Side-chain variants of a nanobody designed against a ParE-like toxin

The target is a ParE-like toxin domain protein from a bacterial type II toxin-antitoxin system: MYEIFLTNTANKSQKKLDKPLRLKIKDSLTQIANDPEGLGEKLTSPLTNIYSHHIKYTGKEFRIAYSIDTDNLIVIVHLIAAHENFYKKLKLLIDR

The starting binder is a 125-residue nanobody: EVQLVESGGGVVQPGRSLRLSCAASGFTISSYAMHWVRQAPGKGLEWIGNINRRGRTFYNPSLKSLVTISRDDSTNTLYLQMNSLRAEDTAIYYCARIKEPNIYSSGPDPEDYYWGKGTLVTVSS

Structure prediction before any mutation:
């Protein structure tokens, strides 16, 4: 079972969301910890080595972007955001 | 009851090293990610780093070469080794235990942690 490490950006982003959505996100993070490679969809260039997991909430889609450190059994969560502008936000975080 | 007590702070000269200790009680230290956070005068909380349950360390990139976090499971104690101290390292240093055993972050959001009382480090010539 992997440990989940939220970056500061990801943690602050999820804390702004309403409580029912935060509970769904926590449940999704637990599922990701059990099978991070199987649960998420691996993204393609230029976002190599990044996975995305989708959550539906109140008719909207939210995404969790993460990378996997297999050697240390750690999932690093980079972004939790609504589908709109998700890839733009993620690219800015990864490109620095 | 979860308790964290930091010690080892004091006045030190620039360029010196200092090792802080955090005695934990009420839980097994290796069962949670353990963190060090500091607060300089007039500033917000700054995350220093952590050690996870498996013993892996993560550090604030700006401090990575200056600090080392370790843990002694037999004494239930967390340590922070700081080298080449500068005046800007003057702060209250806190150890903290993440509330969720599997999910933690680099952000020093107070509600996510149990906090120690802090120990003051003053770097002054």
């Amino acid at each position: 079972m992997y440990e989940i490490f939220l970056t500061n950006t990801a943690n602050k982003s999820q804390k702004k969301l309403d409580k029912p959505l935060r509970l769904k996100i926590k449940d999704s993070l637990t599922q990701i910890a059990n099978d991070p490679e199987g649960l998420g969809e691996k993204l393609t260039s230029p976002l190599t080595n990044i996975y995305s997991h989708h959550i539906k909430y109140t008719g909207k889609e939210f995404r969790i972007a993460y990378s996997i450190d297999t050697d240390n059994l750690i999932v690093i969560v980079h972004l939790i955001a609504a589908h709109e502008n998700f890839y733009k936000k993620l690219k800015l975080l990864i490109d620095r | 009851e979860v308790q964290l007590v930091e010690s080892g702070g004091g006045v030190v000269q620039p360029g010196r090293s200092l090792r802080l200790s955090c005695a934990a009680s009420g839980f097994t230290i290796s069962s949670y990610a353990m963190h060090w956070v500091r607060q300089a005068p007039g500033k917000g909380l700054e995350w220093i780093g952590n050690i996870n349950r498996r013993g892996r360390t993560f550090y604030n990139p700006s401090l990575k070469s200056l600090v080392t976090i370790s843990r002694d499971d037999s004494t239930n104690t967390l340590y922070l080794q700081m080298n080449s101290l500068r005046a800007e390292d003057t702060a209250i240093y806190y150890c903290a235990r993440i509330k969720e055993p599997n999910i933690y972050s680099s952000g020093p959001d107070p509600e996510d942690y149990y906090w120690g009382k802090g120990t003051l480090v003053t770097v002054s010539s």

The site comprises target strand residues E3 to L6, L73 and I74, loop residue N72, and helical residues N8, N11, K15 and K26. The binder's CDR3 pairs backbone to backbone with target I4 and L6 and offers acidic side chains to both lysines, while CDR2 covers target E3 and N72 to I74. Numbering is sequential along each chain and follows no antibody scheme.

All structures and effects described here are computed, and none is confirmed by experiment. Each mutant is made from, and compared with, the current lead, initially the starting binder.

1. R53L and E100D alter two binder residues that form salt bridges, with target E3 and K26 respectively. The predicted binding outlook is negative. The mutant cannot be placed reliably on the target; losing the charge that faces E3 is a plausible cause, though the two changes are not separated.

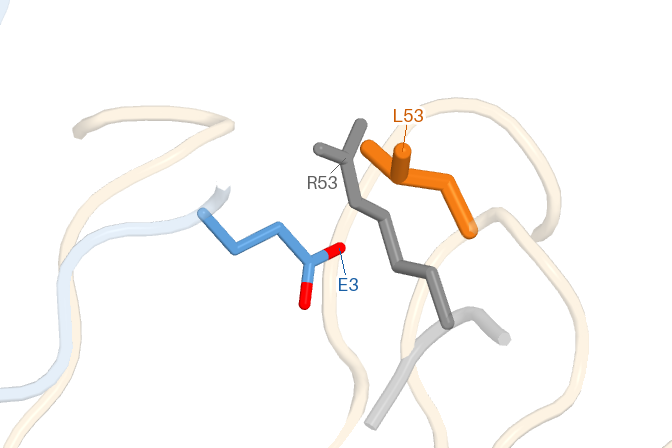
R53L beside target E3, with the old side chain gray, the new one orange and the target's residues blue. Only one of the repeated predictions is pictured each time, with dashes for its possible hydrogen bonds; the text goes by what most predictions agree on, which may be fewer bonds.

2. N102K replaces a residue whose backbone bonds to target I4, and D112S one that pairs with target K15. Where both are made, predicted affinity slips. No dependable pose emerges, but the added positive charge may suit this lysine-bearing surface poorly.

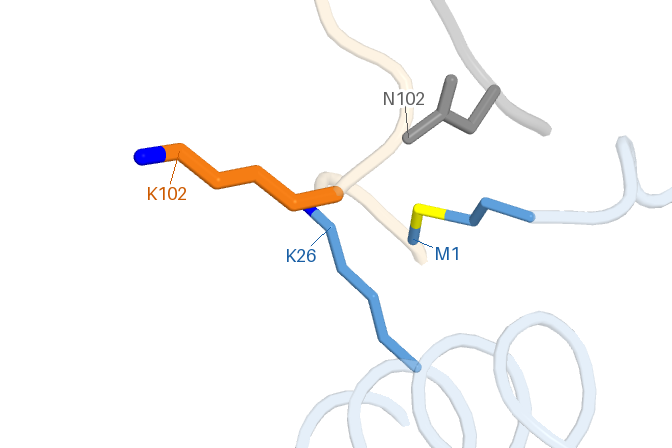
N102K laid onto the earlier pose, with target M1 and K26.

3. D112N substitutes an amide for the carboxylate bridging to target K15. Once it is made, the binder is expected to grip more loosely than the current lead. Its placement is uncertain, but since size is nearly conserved, the charge is probably what matters.

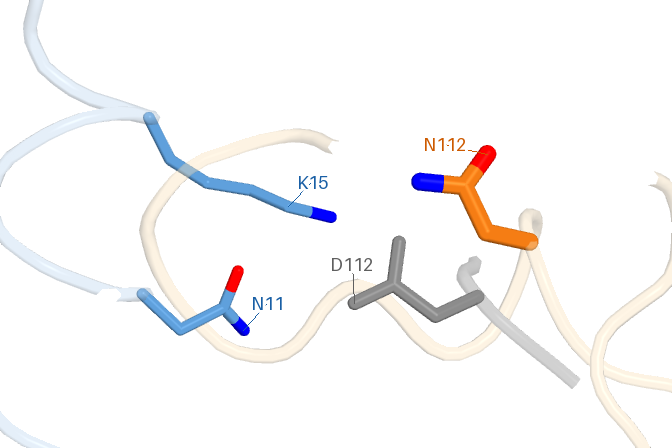
D112N laid onto the earlier pose, with target N11 and K15.

4. G107D adds an acidic side chain where glycine only grazes target N8. Taken on its own, it appears to favor predicted binding strongly, and this mutant becomes the current lead. D107 merely brushes target N11, so direct contacts do not explain the gain; attraction to nearby target lysines may contribute.

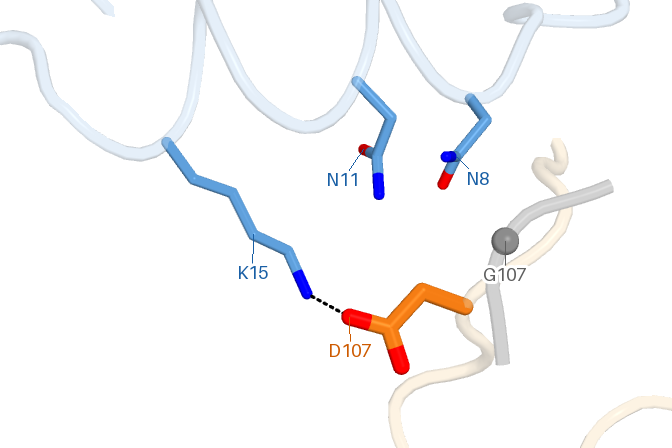
G107D with target N8, N11 and K15.

5. N52D alters a residue now in slight contact with target E3 and I74, while Y104Q replaces one that lies against target E3 and F5 and forms backbone bonds with I4 and L6. The pair hurts modelled binding severely. No reliable pose remains, perhaps because the ring supports strand pairing, or because D52 repels target E3.

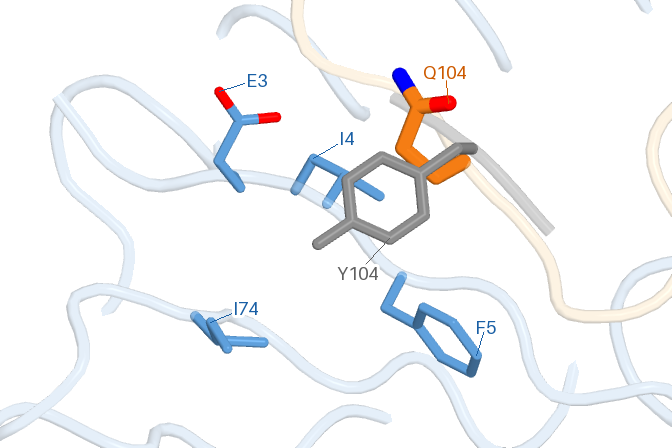
Y104Q with target E3, I4, F5 and I74.

6. N52Y enlarges the residue skimming target E3 and I74, and D107T neutralizes the one beside target N11. Predicted binding under these changes is impaired. Y52 meets target E3, F5 and I74 and bonds to the I4 backbone, while T107 bonds to target N11 and touches K15. However, binder Y104 loses target F5, and binder S105 loses L6 and N11. These losses, or the missing charge, may outweigh the new contacts.

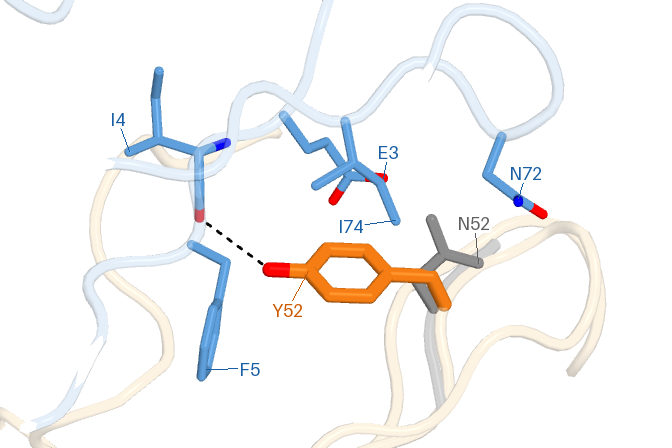
N52Y with target E3, I4, F5 and I74.

7. R54S shortens a side chain resting on target L73. The computed outlook for binding is unfavorable. S54 keeps no stable contact, suggesting that this position needs length to reach the target.

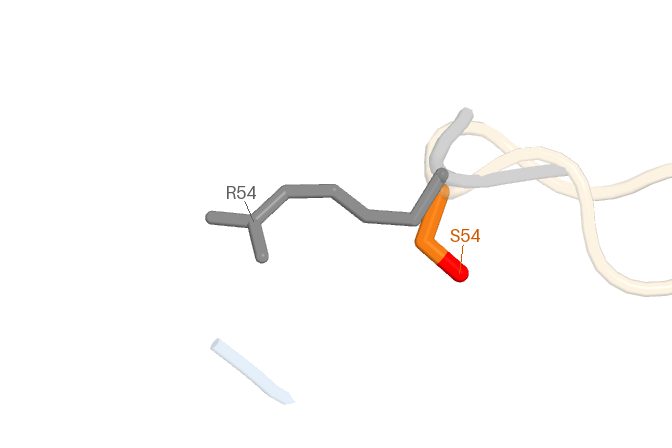
R54S, with the old binder laid onto the new pose and no target residue close enough to draw.

8. N102K, now alone, puts a positive charge on the residue backbone-bonded to target I4. Where it is made, predicted affinity falls steeply. The complex is too uncertain to show why, although lysine might disturb strand pairing or be repelled by the target's basic groups.

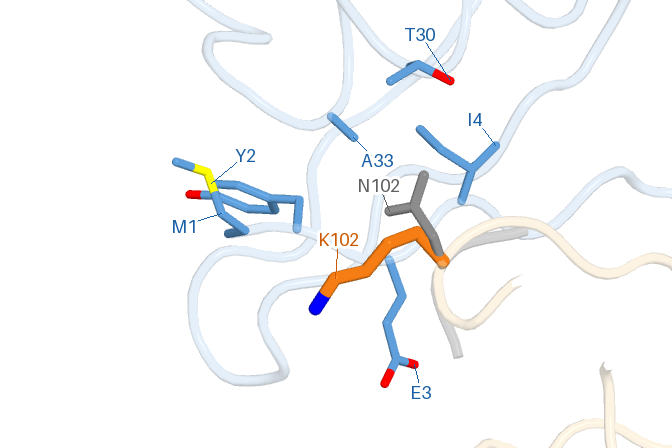
N102K with target M1, Y2, E3 and I4.

9. N52A trims the residue grazing target E3 and I74, and E100D shortens one with no persistent contact in the current lead. With both made, the binder is expected to hold more tightly, and both are carried forward. A52 and binder R56 settle against target I74, binder R53 gains a backbone hydrogen bond to target E3, and D100 just reaches target K26. A smaller residue 52 may let CDR2 seat better, but neither change can be credited alone.

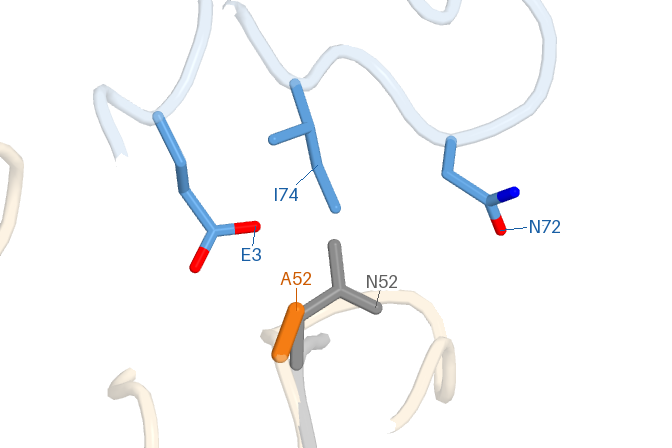
N52A with target E3, N72 and I74.

10. S105G removes a side chain lying against target L6 and N11. By itself it appears neutral for predicted binding, and the current lead keeps serine. G105 only brushes target F5 and L6, so the serine's packing probably contributes little.

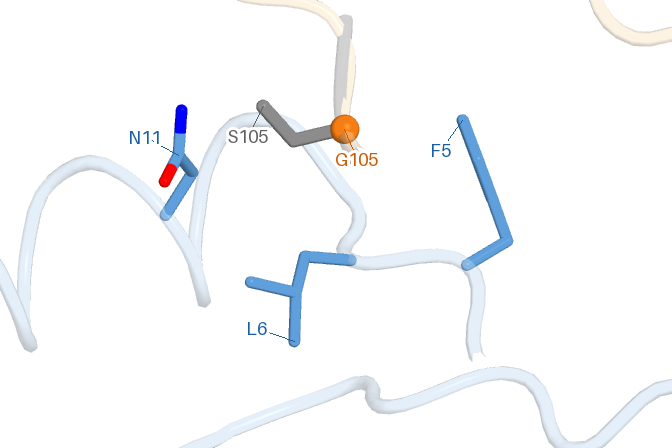
S105G with target F5, L6 and N11.

11. N102Y adds a ring to the residue paired with target I4, and Y104F removes the hydroxyl from one that hydrogen-bonds to target E3 and contacts F5. The pair helps modelled binding and enters the current lead. Y102 rests on target M1, F104 contacts target E3, I4 and F5, and both retain their backbone bonds. Binder I103 and D107 also gain packing, so a closer CDR3 fit may outweigh some lost CDR2 contacts.

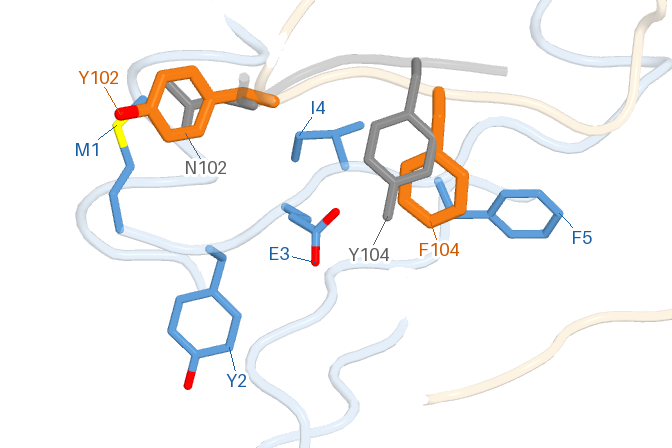
N102Y and Y104F with target M1 through F5.

12. N50F enlarges a residue just touching target F5, while S106V replaces one that contacts F5 and bonds to the backbone of target L6 and N8. Predicted binding under this pair is greatly impaired. The binder shifts: F50 meets target F5 and I74, V106 only leans on target N8, and binder R54 and R56 lose their hold on target L73 and I74. Either added bulk or the lost hydrogen bonds could be responsible.

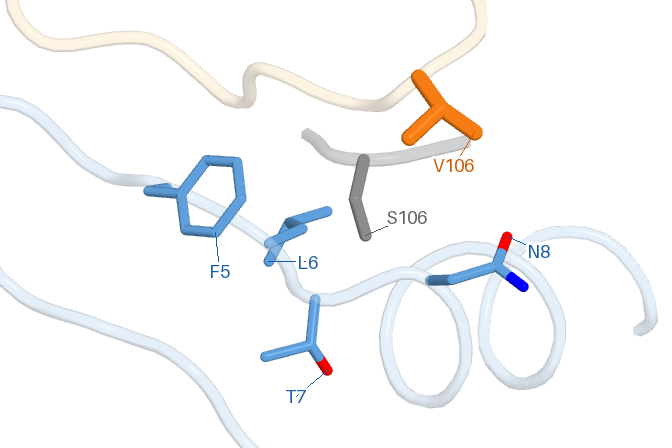
S106V with target F5, L6, T7 and N8.

13. A52G removes a methyl group near target E3 and I74, and D112P replaces an acid paired with target K15. The predicted binding outlook is strongly negative. No trustworthy pose results. The lost charge fits mutant 3, and glycine and proline may also unsettle their loops.

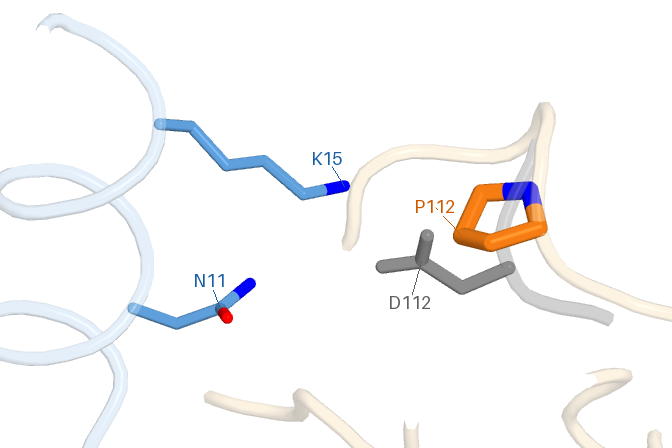
D112P laid onto the earlier pose, with target N11 and K15.

14. Y102N restores asparagine where tyrosine touches target M1 and pairs with I4. Where it is made, computed affinity declines. N102 keeps both contacts, but binder D107 loses its packing against target N8 and N11. This isolates a benefit from tyrosine, which may cover M1 more fully or steady the loop.

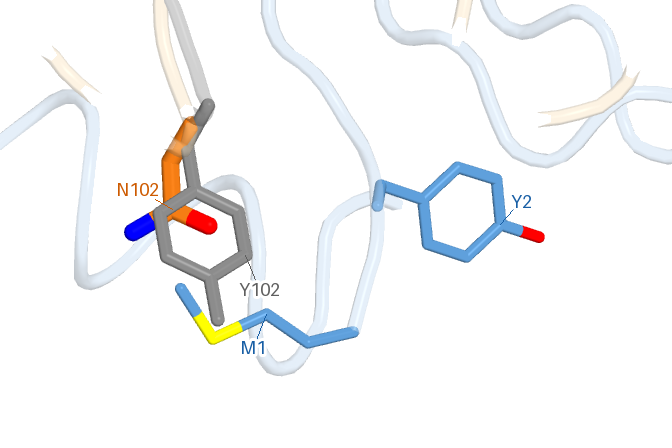
Y102N with target M1 and Y2.

15. A52N restores the amide near target E3 and I74, and F104R replaces the ring lying on target E3, I4 and F5. Once both are made, the binder is expected to grip far more loosely. It has no well-defined placement. The parallel with mutant 5 suggests a need for the ring, although both mutants also change position 52.

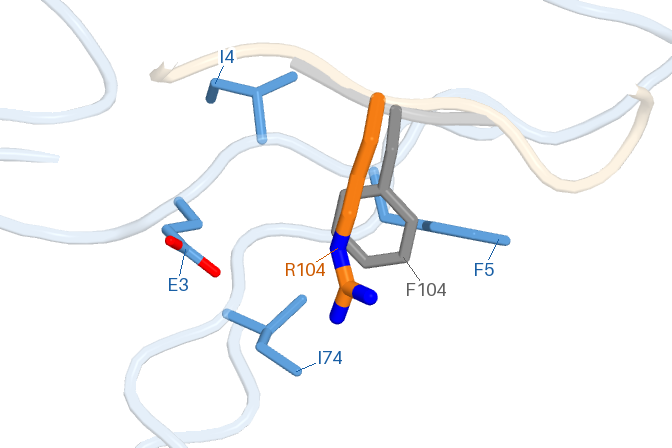
F104R with target E3, I4, F5 and I74.

16. D107Y replaces an acid that now contacts target N8 and N11 and bridges to K12, and D109W one that bridges to target K15. Taken together, they appear to disfavor predicted binding. Y107 scarcely reaches target N11, and W109 lies against K15. Aromatic bulk seems a poor substitute for charge pairing along this helix.

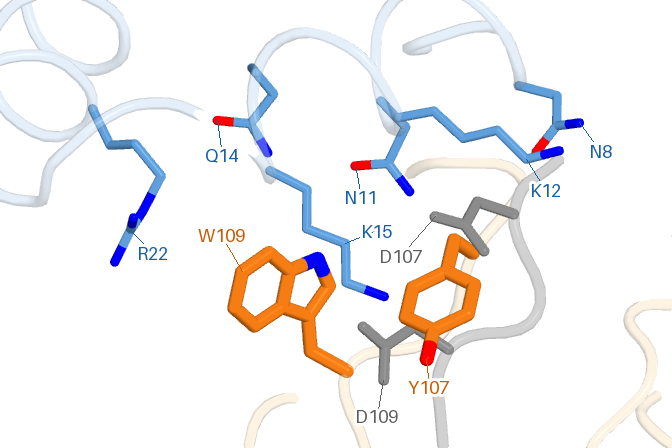
D107Y and D109W with target N8, N11, K12 and K15.

17. R53D reverses the charge against target E3, and D107P replaces the acid engaging target N8, N11 and K12. These changes hurt predicted binding badly. With no credible pose, repulsion from E3, the lost K12 bridge and a constrained CDR3 backbone all remain possible causes.

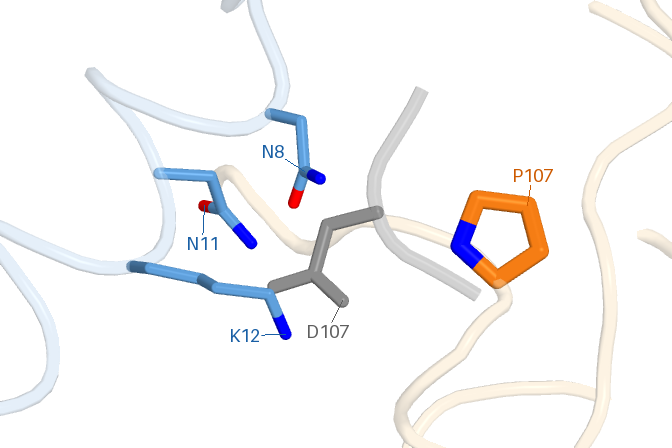
D107P laid onto the earlier pose, with target N8, N11 and K12.

18. R53K conserves the charge beside target E3, while I103R introduces one where isoleucine nestles among target I4, L6, K26 and L29. Modelled binding under this pair is weakened. K53 preserves arginine's contacts, whereas R103 loses target L6 and L29 and sits near the like-charged K26, whose bridge to binder D100 disappears. Position 103 is thus the likelier cause.

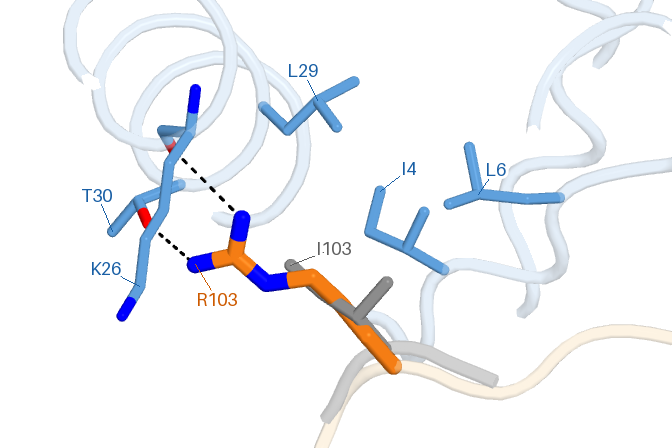
I103R with target I4, L6, K26 and L29.

19. F58M puts a flexible hydrophobic chain in place of a ring contacting target F5, I74 and I76. The predicted binding outlook is neutral, and the current lead keeps phenylalanine. M58 still covers target F5 and I74, suggesting that nonpolar contact suffices here.

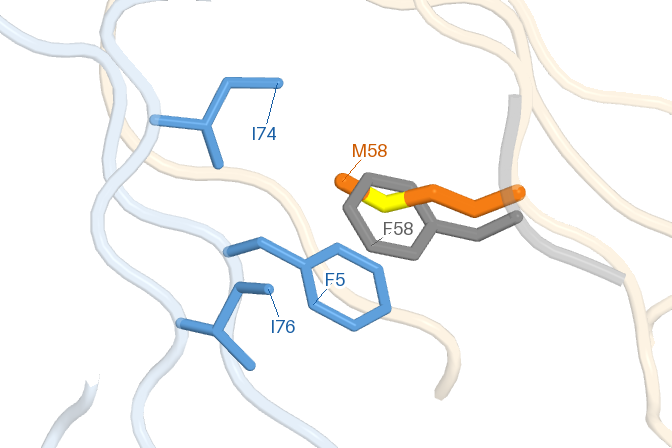
F58M with target F5, I74 and I76.

The best design overall carries N52A, E100D, N102Y, Y104F and G107D, and is predicted to bind far better than the starting binder: EVQLVESGGGVVQPGRSLRLSCAASGFTISSYAMHWVRQAPGKGLEWIGNIARRGRTFYNPSLKSLVTISRDDSTNTLYLQMNSLRAEDTAIYYCARIKDPYIFSSDPDPEDYYWGKGTLVTVSS

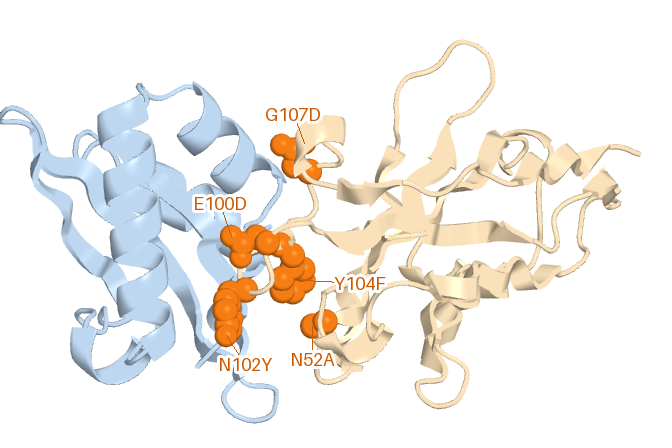
The final complex, with the target pale blue, the binder pale orange and the side chains that differ from the start as orange spheres.

Against this target, the predictions favor a CDR3 that pairs with target I4 and L6 through the backbone of binder positions 102, 104 and 106. Tyrosine is preferred at 102. Paired changes suggest keeping a hydrophobic residue at 103, an aromatic ring at 104 and serine at 106, whereas 105 tolerates glycine. Acidic binder residues complement the target's lysines: D107 faces K12, D109 and D112 face K15, and D100 faces K26, with the clearest evidence at 107 and 112.

In CDR2, the favored arrangement has alanine at 52, a basic residue at 53 beside target E3, arginines at 54 and 56 reaching target L73 and D69, and phenylalanine or methionine at 58. The predictions argue against positive charge at binder positions 102 to 104, against removing the acids that face the target's helix, and against bulk that wins local contacts at the expense of CDR3's fit along the strand.